# Shaping a minibinder for a DUF424 protein

A tryptophan sits next to last in the chain of the DUF424 domain-containing protein from a Candidatus Bathyarchaeota archaeon. Its broad ring borders a largely hydrophobic surface, the site for our 67-residue minibinder. Every structure and binding outcome here comes from prediction, not experiment.

Target: MPVVPNRPLGRFRHGRGRGGMAKQEGARREEGLRGFVYINIMTSGLNTIVSICDEELLGRTLREGKLEFRVSEPFYGGQLVDVDTALRIAAEYSVVNMVGKRVVSRAIELGMVHKAAVMYIEGVPHAMILRTWI

Starting binder: DEFPEYIDLEAFQKMIAGGVSKVEKLSEEDKISTWRVTDKDGNVYIIKFYEDENGDLQLISIRQVEQ

Backbone model:
């Protein structure tokens, strides 16, 4: 008996876009996090899974000791987009997995991922979010 | 340092997408919950989640239990 949260997923409130913070930042706010990621959206039955990986990771196998993780093309291969676009899309879905320093660190900054739930293999962070438990 | 348990992400994601036949919450302490999940092929997993303040479950570990 899975329970689906009652939160609407397609609705996103725009307080200020990015203009609301521009007047207080003395720091650099450029594109230190700019970069591209692959985003793949897979639907099977009633479930949709979003898989995101940093651009350079697609097709690689990450290893650390006995652990092995393949960033497989059937699973992560999809559209190449900038990181913020990928995370904006992912915010509308209930199952999201991501691998890579670029996407995971940005997701932490946005509050989508808690740092305590990040796993590292070969120094590369990985995170998965399940908003709906089936 | 620490080595997480083996994580078969493809199997887990197929389980979520294809559905499960049984889920059972085994325990919950301090925002960490442990679950036993059986998929439609009969594979059994022990999964730990961190539950954040929004109620989202974030995967900490998954291991398959043979049988």
């Amino acid at each position: 008996m899975p329970v689906v949260p009652n939160r609407p997923l397609g609705r996103f409130r725009h307080g200020r876009g990015r203009g609301g913070m521009a007047k207080q930042e003395g720091a650099r706010r450029e594109e230190g996090l700019r970069g591209f990621v692959y985003i793949n959206i897979m639907t099977s039955g009633l479930n949709t899974i979003v898989s995101i990986c940093d651009e350079e990771l697609l097709g690689r196998t990450l290893r650390e000791g006995k652990l092995e993780f393949r960033v497989s093309e059937p699973f992560y291969g999809g559209q190449l987009v900038d990181v913020d676009t990928a995370l904006r899309i992912a915010a509308e879905y209930s199952v999201v997995n991501m691998v890579g320093k670029r996407v995971v660190s940005r997701a932490i900054e946005l509050g989508m991922v808690h740092k305590a739930a990040v796993m590292y293999i070969e120094g590369v962070p990985h995170a998965m979010i399940l908003r709906t438990w089936i | 340092d620490e080595f997480p348990e083996y994580i078969d992400l493809e199997a887990f994601q197929k389980m979520i997408a294809g559905g499960v036949s049984k889920v059972e919450k085994l325990s919950e302490e301090d925002k960490i919950s442990t679950w036993r999940v059986t998929d439609k092929d009969g594979n059994v997993y022990i999964i730990k989640f961190y539950e954040d303040e929004n109620g989202d479950l974030q995967l900490i570990s998954i291991r398959q239990v043979e049988q």

At the outset, the binder's first helix lies against the target's F69, F75 and M128. Its fourth strand pairs with the target's backbone at M128 and L130, while side chains from its sheet gather around the target's W133. Each mutant is compared with the working design, the best binder so far.

## 1. K14F

K14F is predicted to improve binding. The lysine, on the first helix, has no steady partner, whereas phenylalanine reaches the target's M42, I49 and F75. That greasy patch plausibly suits a ring better than a charge. The pose shifts too, and binder D8 gains a salt bridge to target R70. F14 joins the working design.

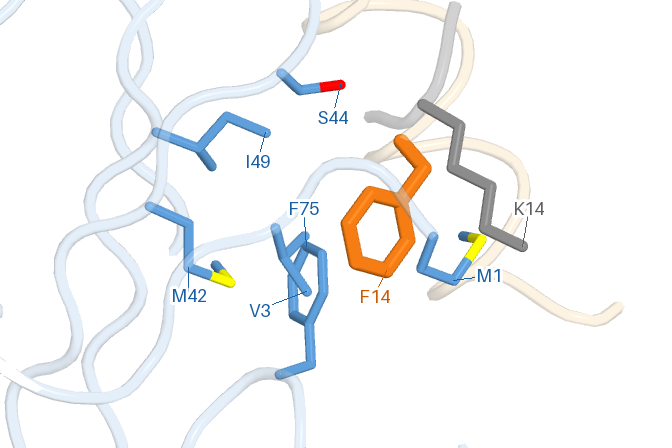
K14F near target M42, I49 and F75, with the old side chain gray, the new one orange and target residues blue. The close-ups each come from a single predicted structure, whose polar contacts are dashed; some don't hold up in repeat predictions, and the text doesn't count them.

## 2. E5D + F14K

With E5D + F14K, the modelled interaction gets much weaker. No reliable pose emerges, so new contacts can't be read. Restoring lysine removes the helpful ring, a likely cause, but shortening the loop residue E5, which rests against target K66, may also matter.

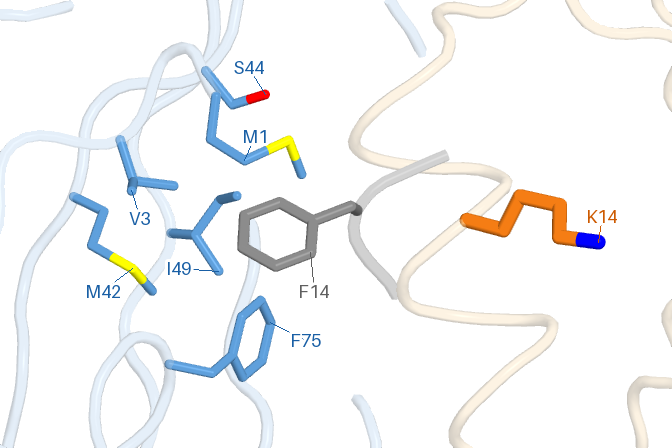
F14K, laid onto the earlier design's pose, near target M42, I49 and F75.

## 3. Q13F + Y50A

Q13F + Y50A is predicted to be harmful. The helix's Q13 hydrogen-bonds to the target's Y76, N97 and H126; phenylalanine occupies the same area but cannot make those bonds. On the third strand, alanine gives up Y50's contact with target H114. Either loss could be responsible.

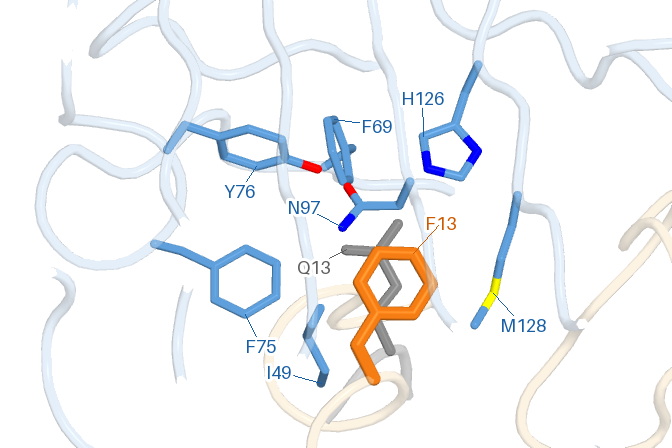
Q13F among target F75, Y76, N97, H126 and M128.

## 4. P4T + G18Q

The modelled interaction gets stronger with P4T + G18Q, though the contacts don't explain why. Loop position 4 has no steady partner either way, and Q18 only grazes the target's S44, G45 and L46. Glutamine may stabilize the helix better than glycine. Both mutations are kept.

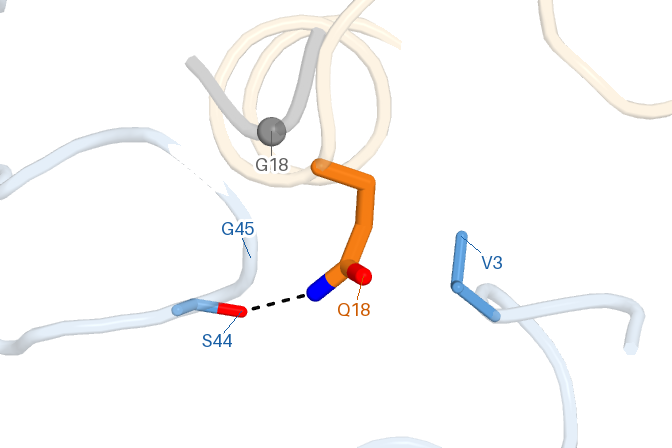
G18Q beside target S44 and G45.

## 5. D8I + L59F

D8I + L59F is predicted to impair binding severely. Isoleucine cannot keep the D8 loop's salt bridge with target R70. On the fourth strand, F59 retains leucine's contacts with target M119 and M128 and adds H126, but the binder sits differently. Lost charge pairing, extra bulk or both may be at fault.

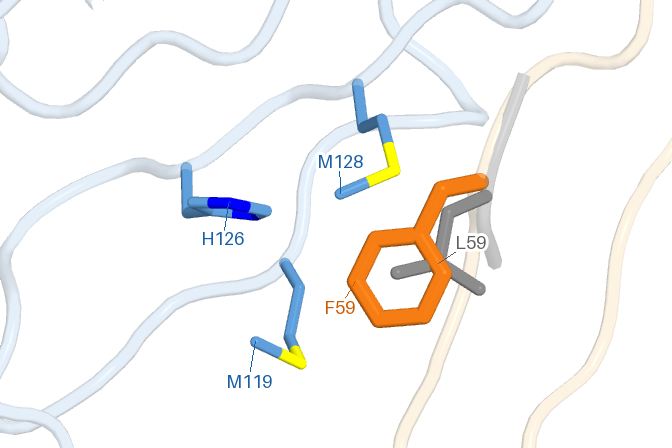
L59F beside target M119, H126 and M128.

## 6. W35L + F49I

Binding is predicted to suffer badly with W35L + F49I. The original rings, on the second and third strands, both lean against target W133. Neither smaller replacement holds a steady contact, and binder V23 loses the tryptophan too. The cluster seems to need side chains with enough reach.

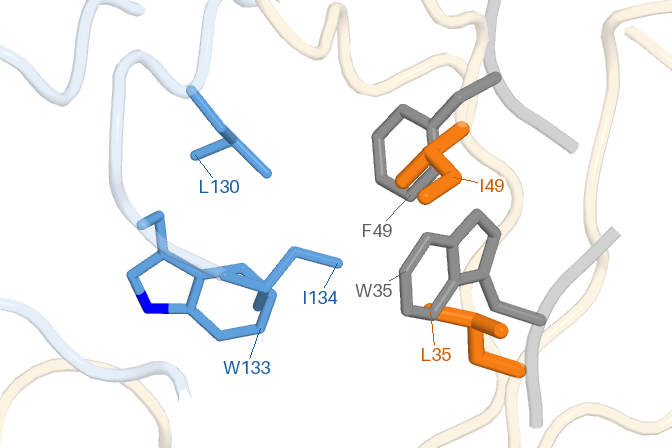
W35L and F49I near target L130, W133 and I134.

## 7. E10N + L57M

E10N + L57M makes the modelled interaction far weaker. Helix position 10 trades its hydrogen bond to target S72 for one to the backbone of R70. Strand position 57 keeps its backbone pairing and its contact with target W133, but stops nestling against L130. These modest changes don't clearly account for so large a drop.

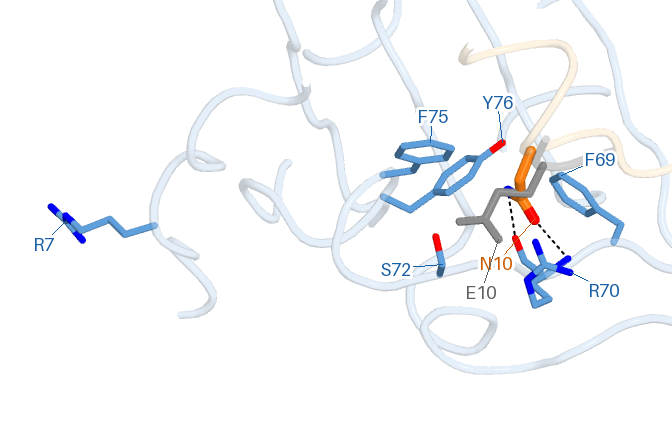
E10N near target R70, S72 and F75.

## 8. Q13M + Q18N

Q13M + Q18N is predicted to impair binding. Methionine spreads over hydrophobic target residues, including I49 and V95, but forfeits the hydrogen bonds to Y76 and H126, which the extra packing may not repay. N18 merely brushes target S44. The pose also moves, and binder I7 loses its backbone bonds to target K66 and E68.

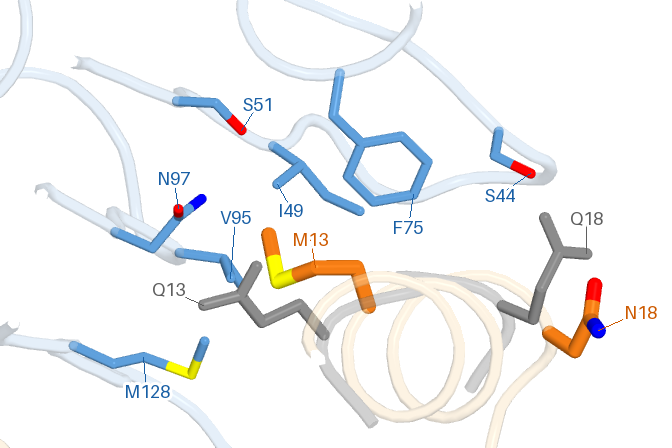
Q13M and Q18N near target S44, I49, F75, V95 and N97.

## 9. A17W + Q18Y

A17W + Q18Y is predicted to be very harmful. Tryptophan extends alanine's contact with target I49 to P5, M42, T43 and S44. Y18 leaves the target's S44 region and skims its N-terminal tail, while binder I16 loses target M128. Adjacent large rings may make the helix hard to seat, but their effects can't be separated here.

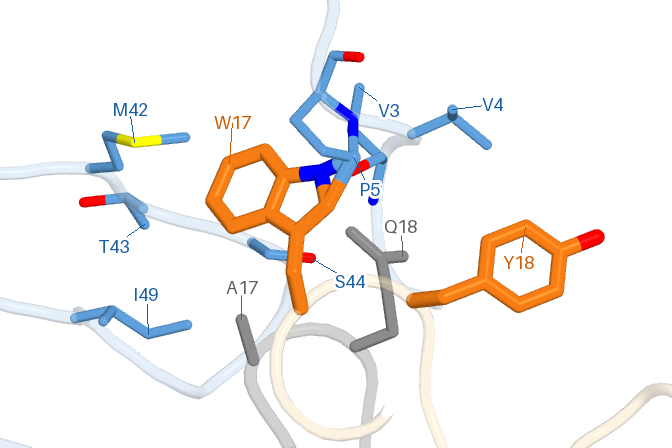
A17W and Q18Y near target V4, P5, M42, S44 and I49.

## 10. A17G + L59Y

The modelled interaction weakens sharply with A17G + L59Y, and the binder finds no convincing placement. Glycine removes the methyl group facing target I49 and may loosen the helix. Tyrosine brings bulk and a hydroxyl to the spot where leucine meets target M119 and M128, possibly a poor fit.

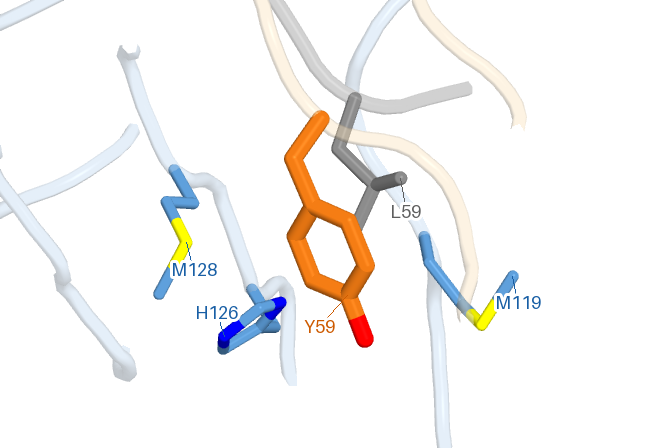
L59Y near target M119, H126 and M128.

## 11. A11D + Y50H

For A11D + Y50H, the prediction is weaker binding. Helix position 11, previously without a partner, forms a salt bridge with target R70, and H50 still touches target H114. However, binder D8 now lies near the like-charged target E68, and binder F12 loses target M128. These costs may outweigh the new charge pair.

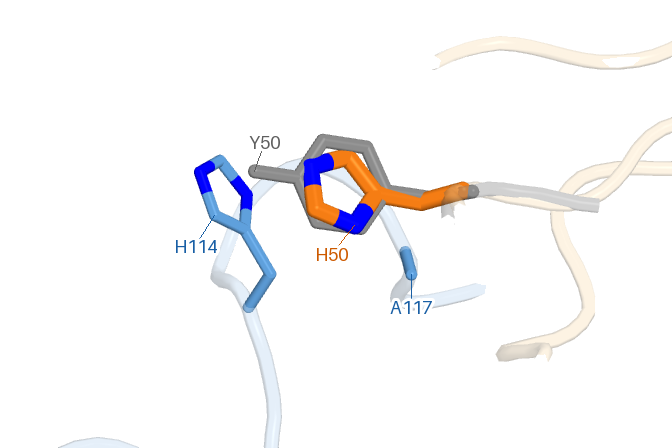
Y50H beside target H114 and A117.

## 12. V37L + F49Y

V37L + F49Y is predicted to be harmful. Both strand positions let go of target W133: L37 has no steady partner, and Y49 settles against target L130 and I134. Binder W35 loses W133 as well, suggesting that even conservative swaps can unsettle this cluster.

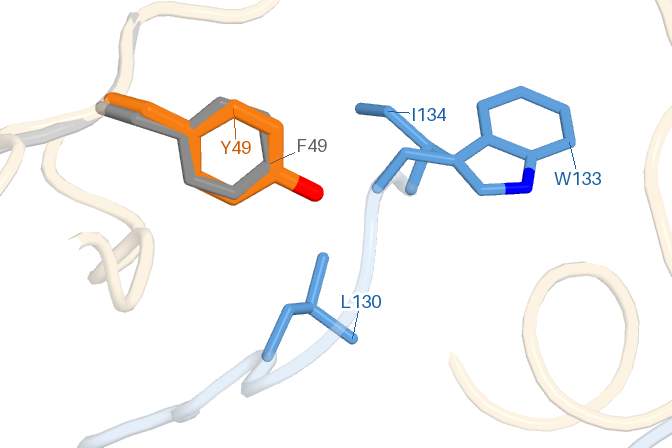
F49Y near target L130, W133 and I134.

## 13. V20G + I60V

V20G + I60V is predicted to be helpful. Loop position 20 goes from grazing target W133 to grazing L46, and the smaller V60 still meets target A117. Meanwhile, binder A17 and Q18 gain backbone hydrogen bonds to target N47 and L46. Glycine's flexibility may let the helix end settle, though neither mutation is tested alone. Both are carried forward.

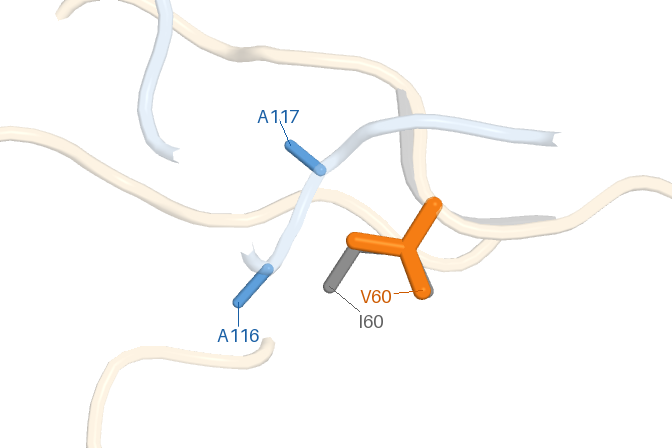
I60V beside target A116 and A117.

## 14. A17W + V37I

A17W + V37I is predicted to improve binding. Where alanine's side chain touches target I49, tryptophan also covers M42, T43 and S44 and hydrogen-bonds to the M42 backbone. I37, branched near the backbone like valine, keeps target W133.

The contrast with mutant 9 suggests that W17 depends on its surroundings: here it has Q18 beside it, along with G20, V60 and I37. Both mutations enter the working design.

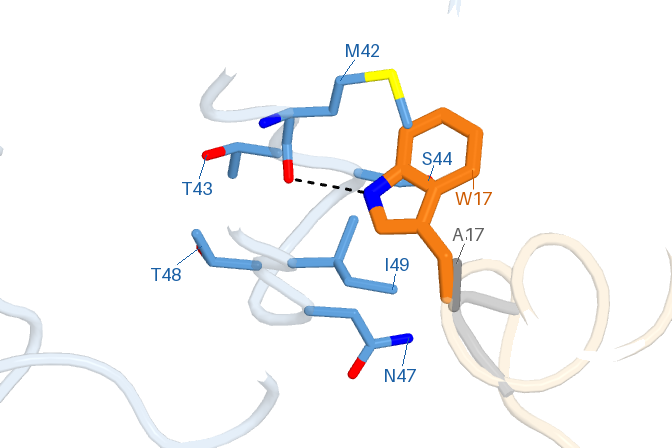
A17W among target M42, T43, S44, N47 and I49.

## 15. I7H + L57V

With I7H + L57V, predicted binding falls steeply. The loop's I7 rests on target L67 and pairs with the backbone of K66 and E68; histidine only brushes E68. V57 keeps its backbone pairing but trades target W133 for L130 and I134. Hydrophobic anchors at both ends of the interface thus appear disturbed.

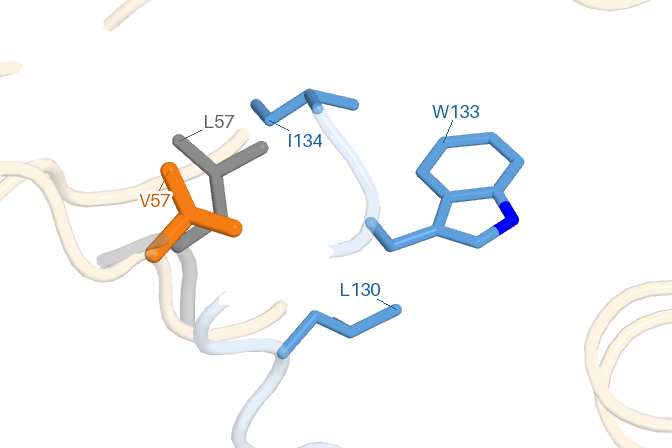
L57V near target L130, W133 and I134.

## 16. Q13I + S21F

The modelled interaction gets weaker with Q13I + S21F. Loop position 21, previously unpartnered, now reaches target W133. Isoleucine keeps glutamine's packing partners but drops its hydrogen bonds to target Y76 and H126. As with phenylalanine and methionine, that loss is a plausible cause, although each comes with a second mutation.

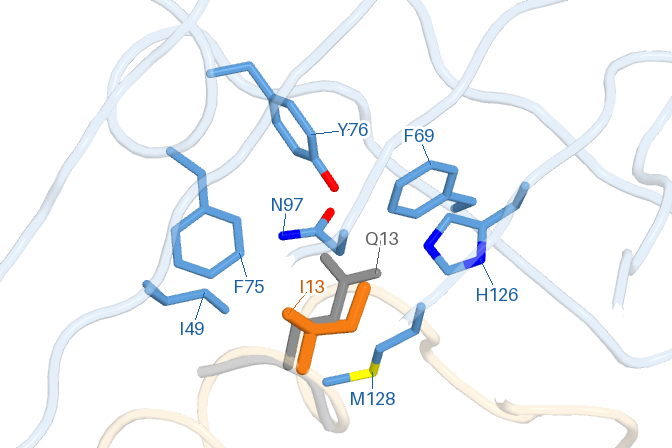
Q13I among target F69, F75, Y76, N97 and H126.

## What the target wants

The best design is mutant 14, carrying P4T, K14F, A17W, G18Q, V20G, V37I and I60V. Its interface is confidently modelled, and it is predicted to bind far better than the start.

Final binder: DEFTEYIDLEAFQFMIWQGGSKVEKLSEEDKISTWRITDKDGNVYIIKFYEDENGDLQLVSIRQVEQ

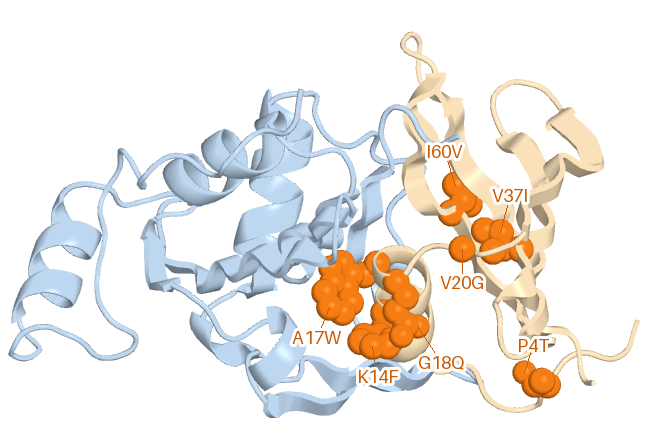
The final complex, with the target pale blue, the binder pale orange and side chains that differ from the start as orange spheres.

Along the binder's helix, the predictions favor phenylalanine at 14 against target F75, the only gain traced to a single mutation. They also favor glutamine at 13 for target Y76 and H126 and, in the right setting, tryptophan at 17 over target M42 and I49, followed by Q18 and a flexible G20. Ahead of these, binder I7 covers target L67, D8 pairs with target R70, and E10 bonds to target S72.

In the binder's sheet, the predictions favor leucines at 57 and 59, whose backbones pair with target L130 and M128. Target W133 suits a hydrophobic cradle, including binder V23, L57 and valine or isoleucine at 37. The rings at 35, 49 and 50 are best retained.

Most of this evidence comes from paired mutations, but the predictions argue against hydrophobic replacements for Q13, aromatics at 59, neighboring rings at 17 and 18, and swaps that pull the binder's sheet away from target W133.